Substitutions in a minibinder designed against a SiaC family protein

The target was a SiaC family regulatory phosphoprotein domain-containing protein from unclassified Flavobacteriales.

Target sequence: MDKFEIKEDTNTPLVLINFKTGNIKLIGSSTHSKPEEFYPTILKMLKKYFEDPAKSTKVLIDLDYYNDTSFNYIFQLVELIVGLEKFNRTQLNLEWYCHPEDRGILDDIKMISYQLQYPIKVLTYELVG

Starting binder sequence: QQQRREAREERDEASKKSRLRKFKEFYARLLKELASATDDEEKEQIIERLAPLEQLYREIVAS

Predicted starting complex, target first:
């Protein structure tokens, strides 16, 4: 398997896991009422990537919004990814893009960073105005 | 412009409630880890994670 991909939809983000290049992306919004029908397959594919990771892994997270139950799965995804680096299996570059005024997502990133003892790189983009 | 301000304020209030709930869950997880810890080094590492979470809680409440 060279890559696992889910196209962006109204209530679920784009997901990419490229097993060859180590590019991982989570982009869009996650508002699905039953995220347990969406995220477990992604967690399974990440665990499969973890068995034989690329030498370098680049993760891009760029979420406009997610509901609380999606957040629980997003945390699990990030926990697995951070584990890759802690076991020295790959050179990880984890970047999380968010709007600088989004206190909710910014605080979520801080909570995850403190919980996992990993300083997630936050990249902010500003509205042109 | 009034409608955009009101919509943003509603999102900010909902976001604050969600962040406080997430804080409670993360804080409870660390307290369980602390209760299960068997030596002083493990306890100290867990305590180091609690302090920045407590500071973040104060910032959320004040916002």
């Amino acid at each position: 398997m060279d890559k696992f991909e889910i196209k962006e939809d109204t209530n679920t983000p784009l997901v990419l896991i490229n097993f060859k290049t180590g590019n991982i992306k989570l982009i869009g919004s996650s508002t699905h009422s039953k995220p347990e029908e969406f995220y477990p397959t992604i967690l399974k594919m990440l665990k499969k990537y973890f068995e034989d990771p690329a030498k370098s892994t680049k993760v891009l997270i760029d979420l406009d919004y997610y509901n609380d139950t999606s957040f629980n799965y997003i945390f699990q995804l990030v926990e697995l990814i951070v584990g890759l680096e802690k076991f020295n299996r790959t050179q990880l570059n984890l970047e999380w893009y968010c709007h600088p005024e989004d206190r909710g997502i910014l605080d979520d990133i801080k909570m995850i960073s403190y919980q996992l003892q990993y300083p997630i790189k936050v990249l902010t983009y500003e509205l042109v105005g | 412009q009034q409608q955009r301000r009101e919509a943003r304020e509603e999102r900010d209030e909902a976001s604050k409630k969600s962040r406080l709930r997430k804080f409670k869950e993360f804080y409870a997880r660390l307290l369980k880890e602390l209760a299960s810890a068997t030596d002083d080094e493990e306890k100290e590492q867990i305590i180091e994670r609690l302090a920045p979470l407590e500071q973040l809680y104060r910032e959320i409440v004040a916002s």

All structures and binding effects described here were computed, not measured, and may be mistaken.

The first variant changed Arg8 to Met, Phe26 to Leu and Leu30 to Ile in the binder's first helix, and it ranked lower than the starting design. Neither sequence could be placed on the target with confidence, so contacts offered no explanation. The starting design remained the parent.

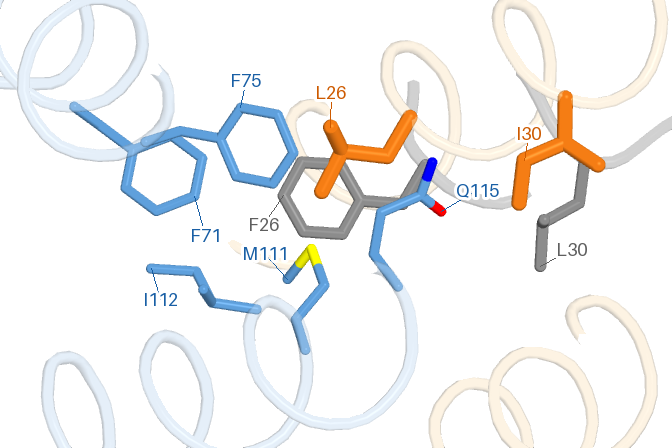
Phe26 to Leu and Leu30 to Ile with target Phe71, Phe75, Met111 and Gln115, showing old side chains in gray, new ones in orange and target residues in blue. Each close-up shows one of several predicted models, with close polar atoms joined by dashes; the text goes by what most predictions agree on, which may be fewer bonds.

Arg29 to Trp, paired with Leu30 to Ile, also had a negative predicted effect. The pair replaced a flexible cation with a bulky aromatic ring and introduced a β-branched residue, which is generally less suited to a helix. The binding mode stayed uncertain, leaving the cause unresolved.

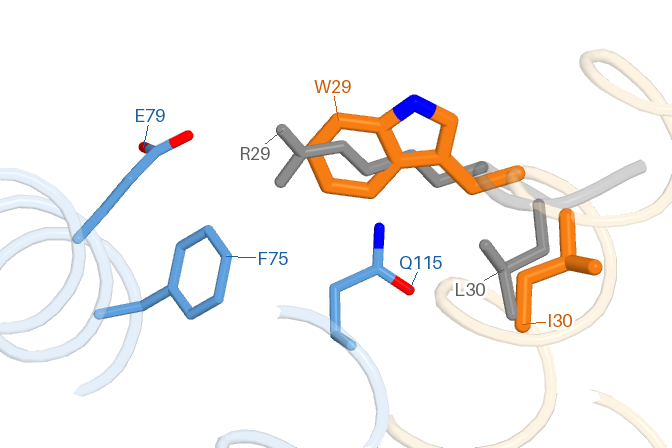
Arg29 to Trp and Leu30 to Ile with target Phe75, Glu79 and Gln115.

A variant combining Arg8 to Met and Ser18 to Ala in the first helix with Arg49 to Met in the second scored below the parent. Exchanging these polar side chains for nonpolar ones yielded no reliable model of the complex, and no substitution could be singled out.

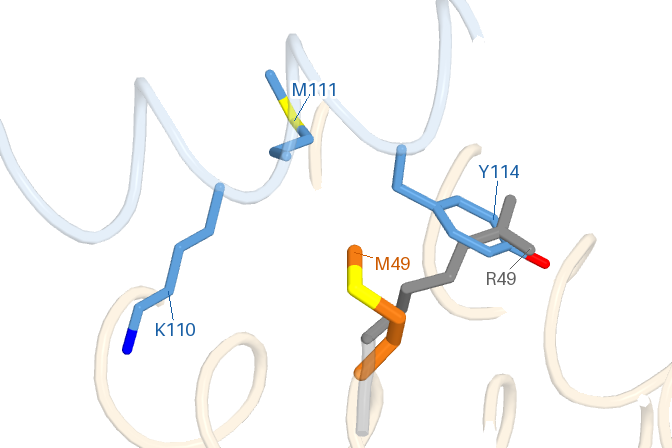
Arg49 to Met with target Lys110, Met111 and Tyr114, the old binder superimposed on the new pose.

Gln45 to Gly and Arg49 to His, both in the second helix, were together predicted to strengthen binding. The binder now took up a defined position, with His49 lying against target Tyr114 and Gln117, and Gly45 just reaching that same glutamine. Shorter side chains may have let the helix approach this part of the target, although their separate contributions were unknown. This variant became the parent.

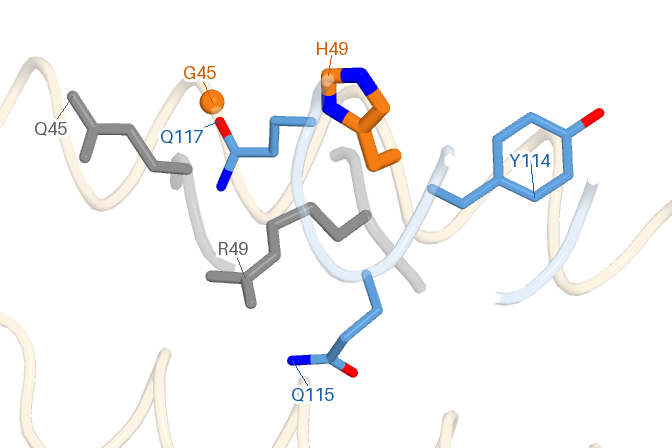
Arg49 to His and Gln45 to Gly with target Tyr114, Gln115 and Gln117.

With Phe26 to Trp, Arg29 to Trp and Ile46 to Gln, the design ranked far lower. In the parent, binder Phe26 sat against a largely hydrophobic patch formed by target Phe71, Phe75, Met111 and Gln115. Binder Arg29 lay along target Phe75 and Gln115, while Ile46 only grazed target Gln117. The variant had no dependable binding mode, perhaps because two indole rings on neighboring helical turns crowded a surface that had accommodated phenylalanine and arginine.

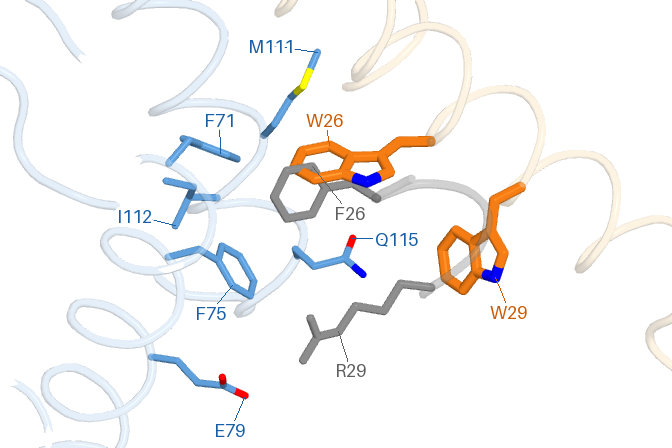
Phe26 to Trp and Arg29 to Trp with target Phe71, Phe75, Glu79, Met111 and Gln115.

The predicted effect of Gly45 to Tyr with Ile46 to Met was strongly negative. Both binder positions had been in slight contact with target Gln117, and after the change the complex could no longer be modelled confidently. A large ring in place of glycine might have obstructed the approach of the second helix, though the methionine could also have contributed.

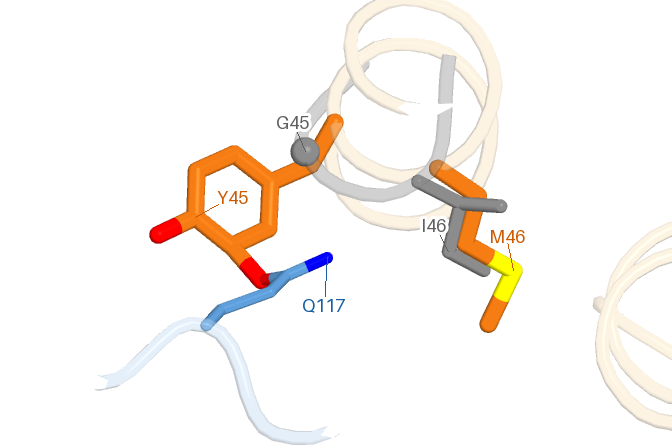
Gly45 to Tyr and Ile46 to Met with target Gln117.

Ser18 to Thr, Leu30 to Gln and Ile60 to Phe together scored far below the parent. Binder Ser18 had formed a hydrogen bond with target Asp68, Leu30 had rested on target Gln115, and Ile60 had brushed target Asp107 and Met111. Added branching, a polar group at a packing position and extra bulk were all plausible liabilities, but the variant's uncertain placement left no way to distinguish them.

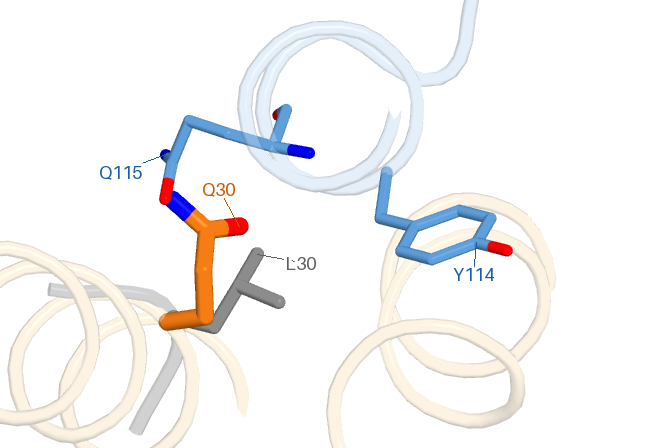
Leu30 to Gln with target Tyr114 and Gln115, the variant superimposed on the earlier design's pose.

Combining Arg19 to Thr with Leu53 to Met was predicted to weaken binding. Binder Arg19 had stretched across target Arg103, Gly104 and Asp107, forming a salt bridge with the aspartate despite the like charge of Arg103 nearby. The short, neutral threonine contacted only target Met111. Binder Met53 retained the leucine's packing against target Met111 and Tyr114, and binder Phe26 gained a contact with target Ile112. The loss of the arginine's reach and charge was therefore the likelier explanation, and the parent was kept.

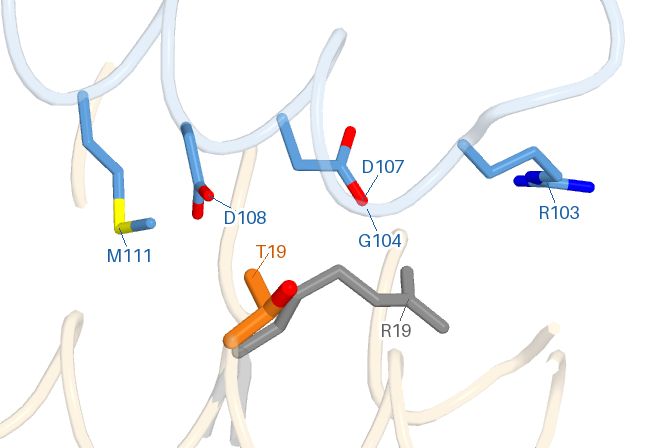
Arg19 to Thr with target Arg103, Gly104, Asp107, Asp108 and Met111.

The variant carrying Gly45 to Ser and His49 to Arg ranked lower than the parent. Binder Ser45 formed a hydrogen bond with target Gln117, and the restored Arg49 formed one with the backbone of target Gln115 while still lying against Gln117. However, the histidine's packing on target Tyr114 was lost. The new hydrogen bonds may have been worth little at the edge of the interface, where water competes for the same groups.

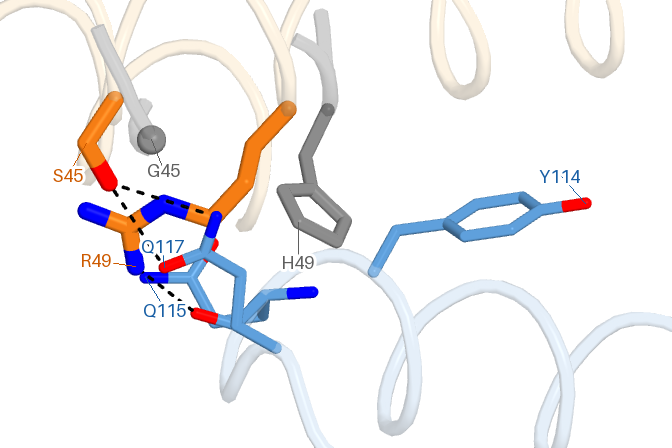
His49 to Arg and Gly45 to Ser with target Tyr114, Gln115 and Gln117.

Ala37 to Ser, His49 to Ala and Pro52 to Gln had a positive predicted effect, and the variant became the parent. Position 37, in the binder's connecting loop, made no lasting contact with the target in either form. Binder Ala49 touched target Tyr114 and Gln117 only lightly, so the histidine's fuller packing appeared dispensable. Binder Gln52 lay against target Tyr114, as the proline had. The contacts did not account for the gain, which may instead have come from a more regular second helix, since alanine favors helices and proline interrupts their backbone hydrogen bonding.

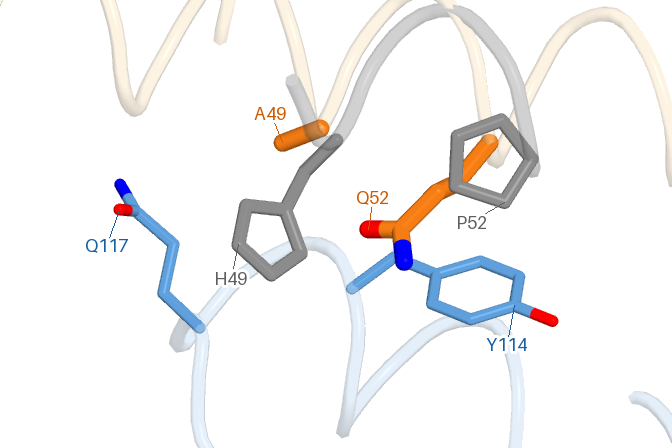
His49 to Ala and Pro52 to Gln with target Tyr114 and Gln117.

Arg29 to Asp, Ile46 to Leu and Gln52 to Leu were together predicted to weaken binding greatly. In the current parent, binder Arg29 formed a salt bridge with target Glu79 in addition to lying on Phe75 and Gln115. Binder Ile46 skimmed target Gln117, and Gln52 rested on target Tyr114. No convincing complex was obtained for the variant. The charge reversal was the most plausible cause, because aspartate would offer less packing surface and would face an acidic residue.

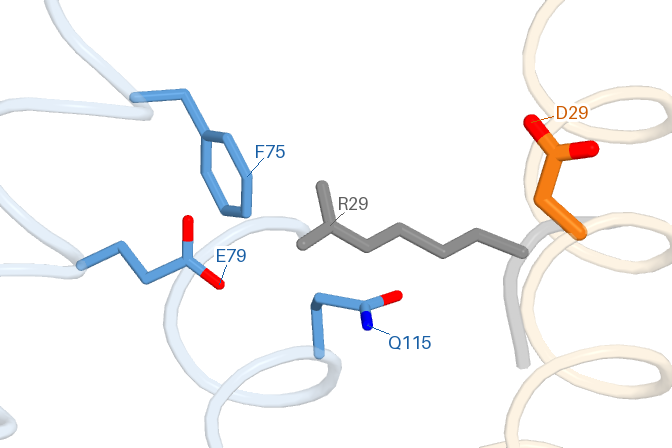
Arg29 to Asp with target Phe75, Glu79 and Gln115, the variant superimposed on the earlier design's pose.

With Gln2 to Asp and Arg29 to Ser, the design scored below the parent. Binder position 2 stayed clear of the target. Binder Ser29 kept only a faint contact with target Gln115, losing both the packing on Phe75 and the salt bridge to Glu79. The hydrogen bond from binder Glu33 to target Gln115 also disappeared. Since even a neutral replacement accompanied a decline, the arginine's length and positive charge both seemed useful.

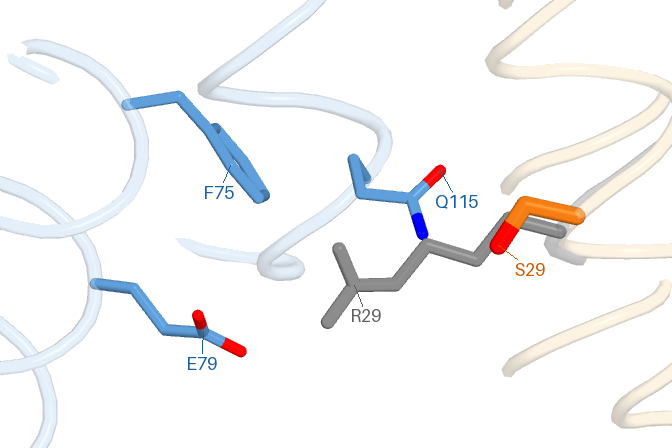
Arg29 to Ser with target Phe75, Glu79 and Gln115.

Glu25 to Met with Ile46 to Leu ranked higher and was carried forward as the parent. In the binder's first helix, Glu25 had made no stable contact, whereas Met25 just reached target Phe71 and Asn72. Binder Leu46 preserved the slight contact with target Gln117. A nonpolar side chain beside the aromatic patch, or leucine's greater preference for helices, could have helped, although the contacts changed little. The result also suggested that Leu46 had not by itself caused the large decline seen when it accompanied Asp29 and Leu52.

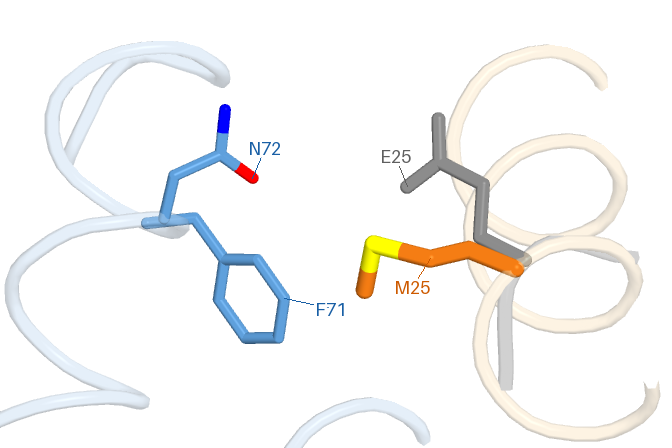
Glu25 to Met with target Phe71 and Asn72.

For Ser18 to Gln with Arg29 to Tyr, the predicted effect was large and negative. The parent's hydrogen bond from Ser18 to target Asp68, and its Arg29 contacts with target Phe75, Gln115 and Glu79, gave way to an uncertain binding mode. Glutamine may have been too long for the serine's role, and tyrosine could not supply a salt bridge. Every replacement of Arg29, whether aromatic, acidic or small, had appeared in a lower-ranking variant, though always alongside other substitutions.

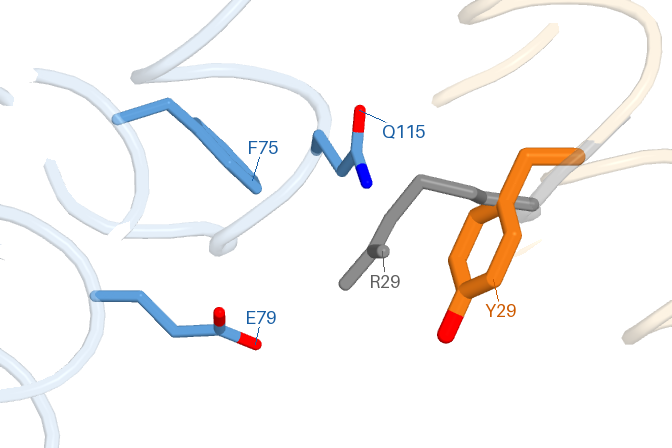
Arg29 to Tyr with target Phe75, Glu79 and Gln115.

A variant with Arg19 to Tyr, Lys22 to Glu and Ala49 to Pro ranked far below the parent. Binder Lys22 had formed salt bridges with target Asp68 and Asp108 while packing against Phe71, Asp108 and Met111. Binder Arg19 had paired with target Asp107, and Ala49 had lightly met target Tyr114 and Gln117. The variant could not be positioned reliably. It removed both cations from this acidic stretch, introduced a potentially repulsive carboxylate and put a proline in the second helix, any of which could have been damaging.

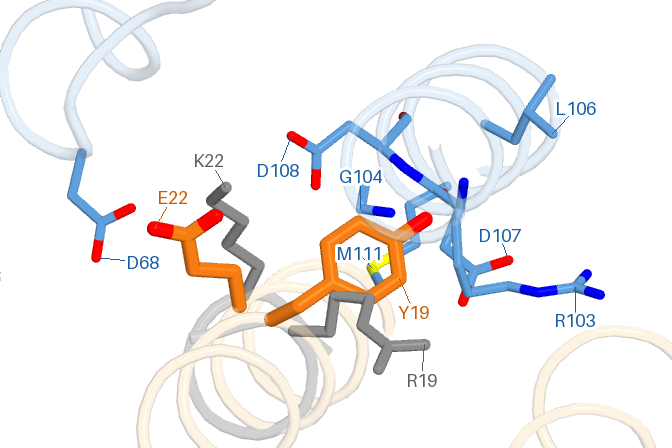
Lys22 to Glu and Arg19 to Tyr with target Asp68, Arg103, Asp107, Asp108 and Met111, the variant superimposed on the earlier design's pose.

Glu41 to Arg and Ser63 to Glu together scored above the parent, and the variant replaced it. Position 41, in the binder's second helix, had no persistent target contact before or after. At the binder's C terminus, Ser63 had likewise been unengaged, but Glu63 formed a salt bridge with target Arg103, albeit close to the like charge of Asp107. Binder Leu56 also gained packing against target Asp107. The new ion pair may have secured the end of the helix, although an indirect contribution from Arg41 could not be excluded.

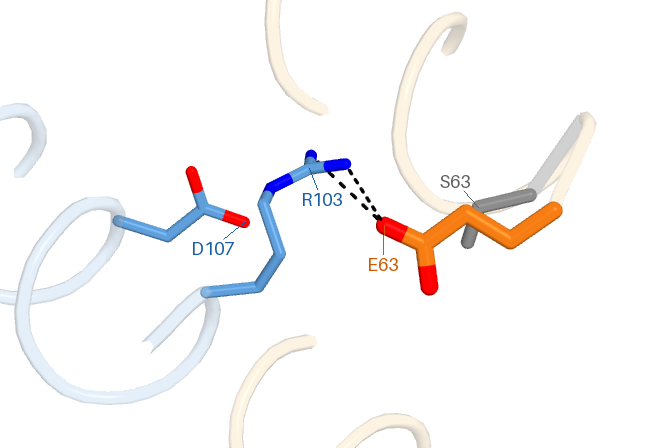
Ser63 to Glu with target Arg103 and Asp107.

Lys43 to Arg with Tyr57 to His left the ranking essentially unchanged. Neither of these positions in the binder's second helix engaged the target consistently, before or after substitution, which fitted the neutral result. The parent was retained.

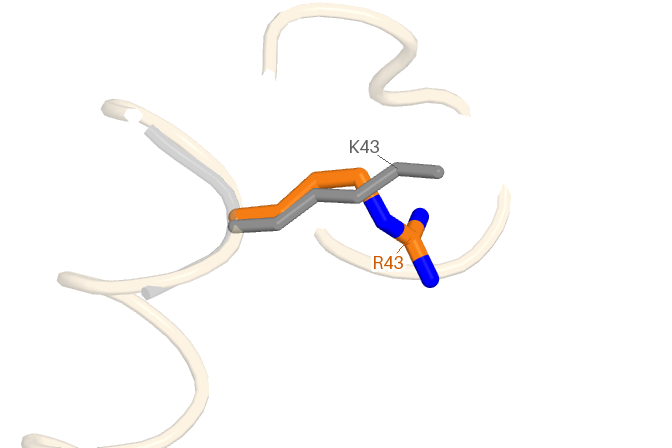
Lys43 to Arg, with no target residue near enough to be drawn.

Gln2 to Asp with Tyr57 to His also scored about level with the parent and was not adopted. Both binder positions again lacked lasting target contacts. The apparent tolerance of Asp2 supported the inference that Ser29 had been responsible for the decline when those two were combined.

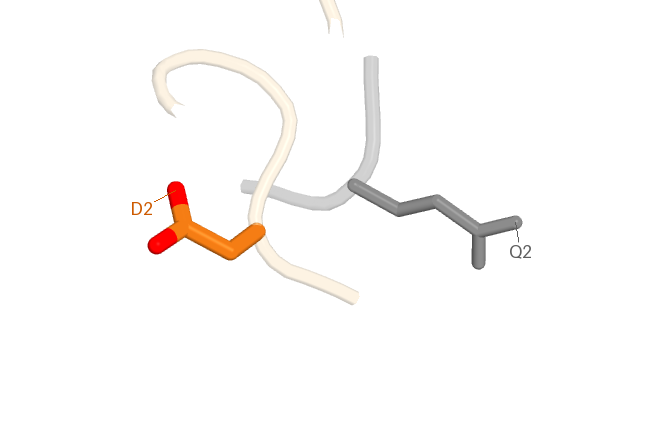
Gln2 to Asp, with no target residue near enough to be drawn.

The best design was thus the parent obtained with Glu41 to Arg and Ser63 to Glu. It also carried Glu25 to Met, Ala37 to Ser, Gln45 to Gly, Ile46 to Leu, Arg49 to Ala and Pro52 to Gln. It ranked far above the starting design, and its interface was predicted with confidence.

Final binder sequence: QQQRREAREERDEASKKSRLRKFKMFYARLLKELASSTDDREKEGLIEALAQLEQLYREIVAE

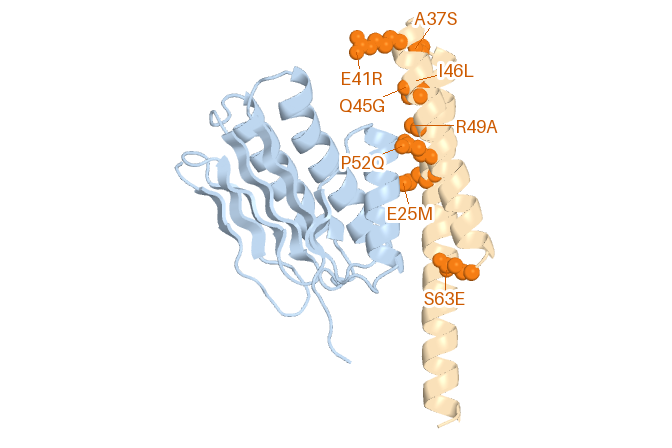
The whole final complex, with the target in pale blue, the binder in pale orange and side chains that differ from the start as orange spheres.

Overall, the predictions favored a hydrophobic center flanked by complementary charges. Binder Phe26 covered target Phe71, Phe75, Met111 and Gln115, while Leu53 and Leu56 lay against target Met111 and Tyr114. Binder Leu30 and Glu33 met target Gln115 through packing and a hydrogen bond, respectively, and Gln52 rested on target Tyr114. Around this center, long cationic side chains suited the target's acidic residues, with binder Arg19 paired to Asp107, Arg21 to Asp68, Lys22 to Asp68 and Asp108, and Arg29 to Glu79. A small hydrogen-bonding serine at binder position 18 suited target Asp68, and an acidic residue at position 63 complemented target Arg103.

Near target Tyr114 and Gln117, the predictions favored small residues at binder positions 45 and 49 and a helix free of proline, whereas extra hydrogen bonds there brought no evident benefit. They disfavored variants that removed or reversed the charges at positions 19, 22 and 29, replaced Ser18, Phe26 or Leu30, or added bulk at position 45. Because substitutions were always made in combination, these preferences remained inferences about the individual positions.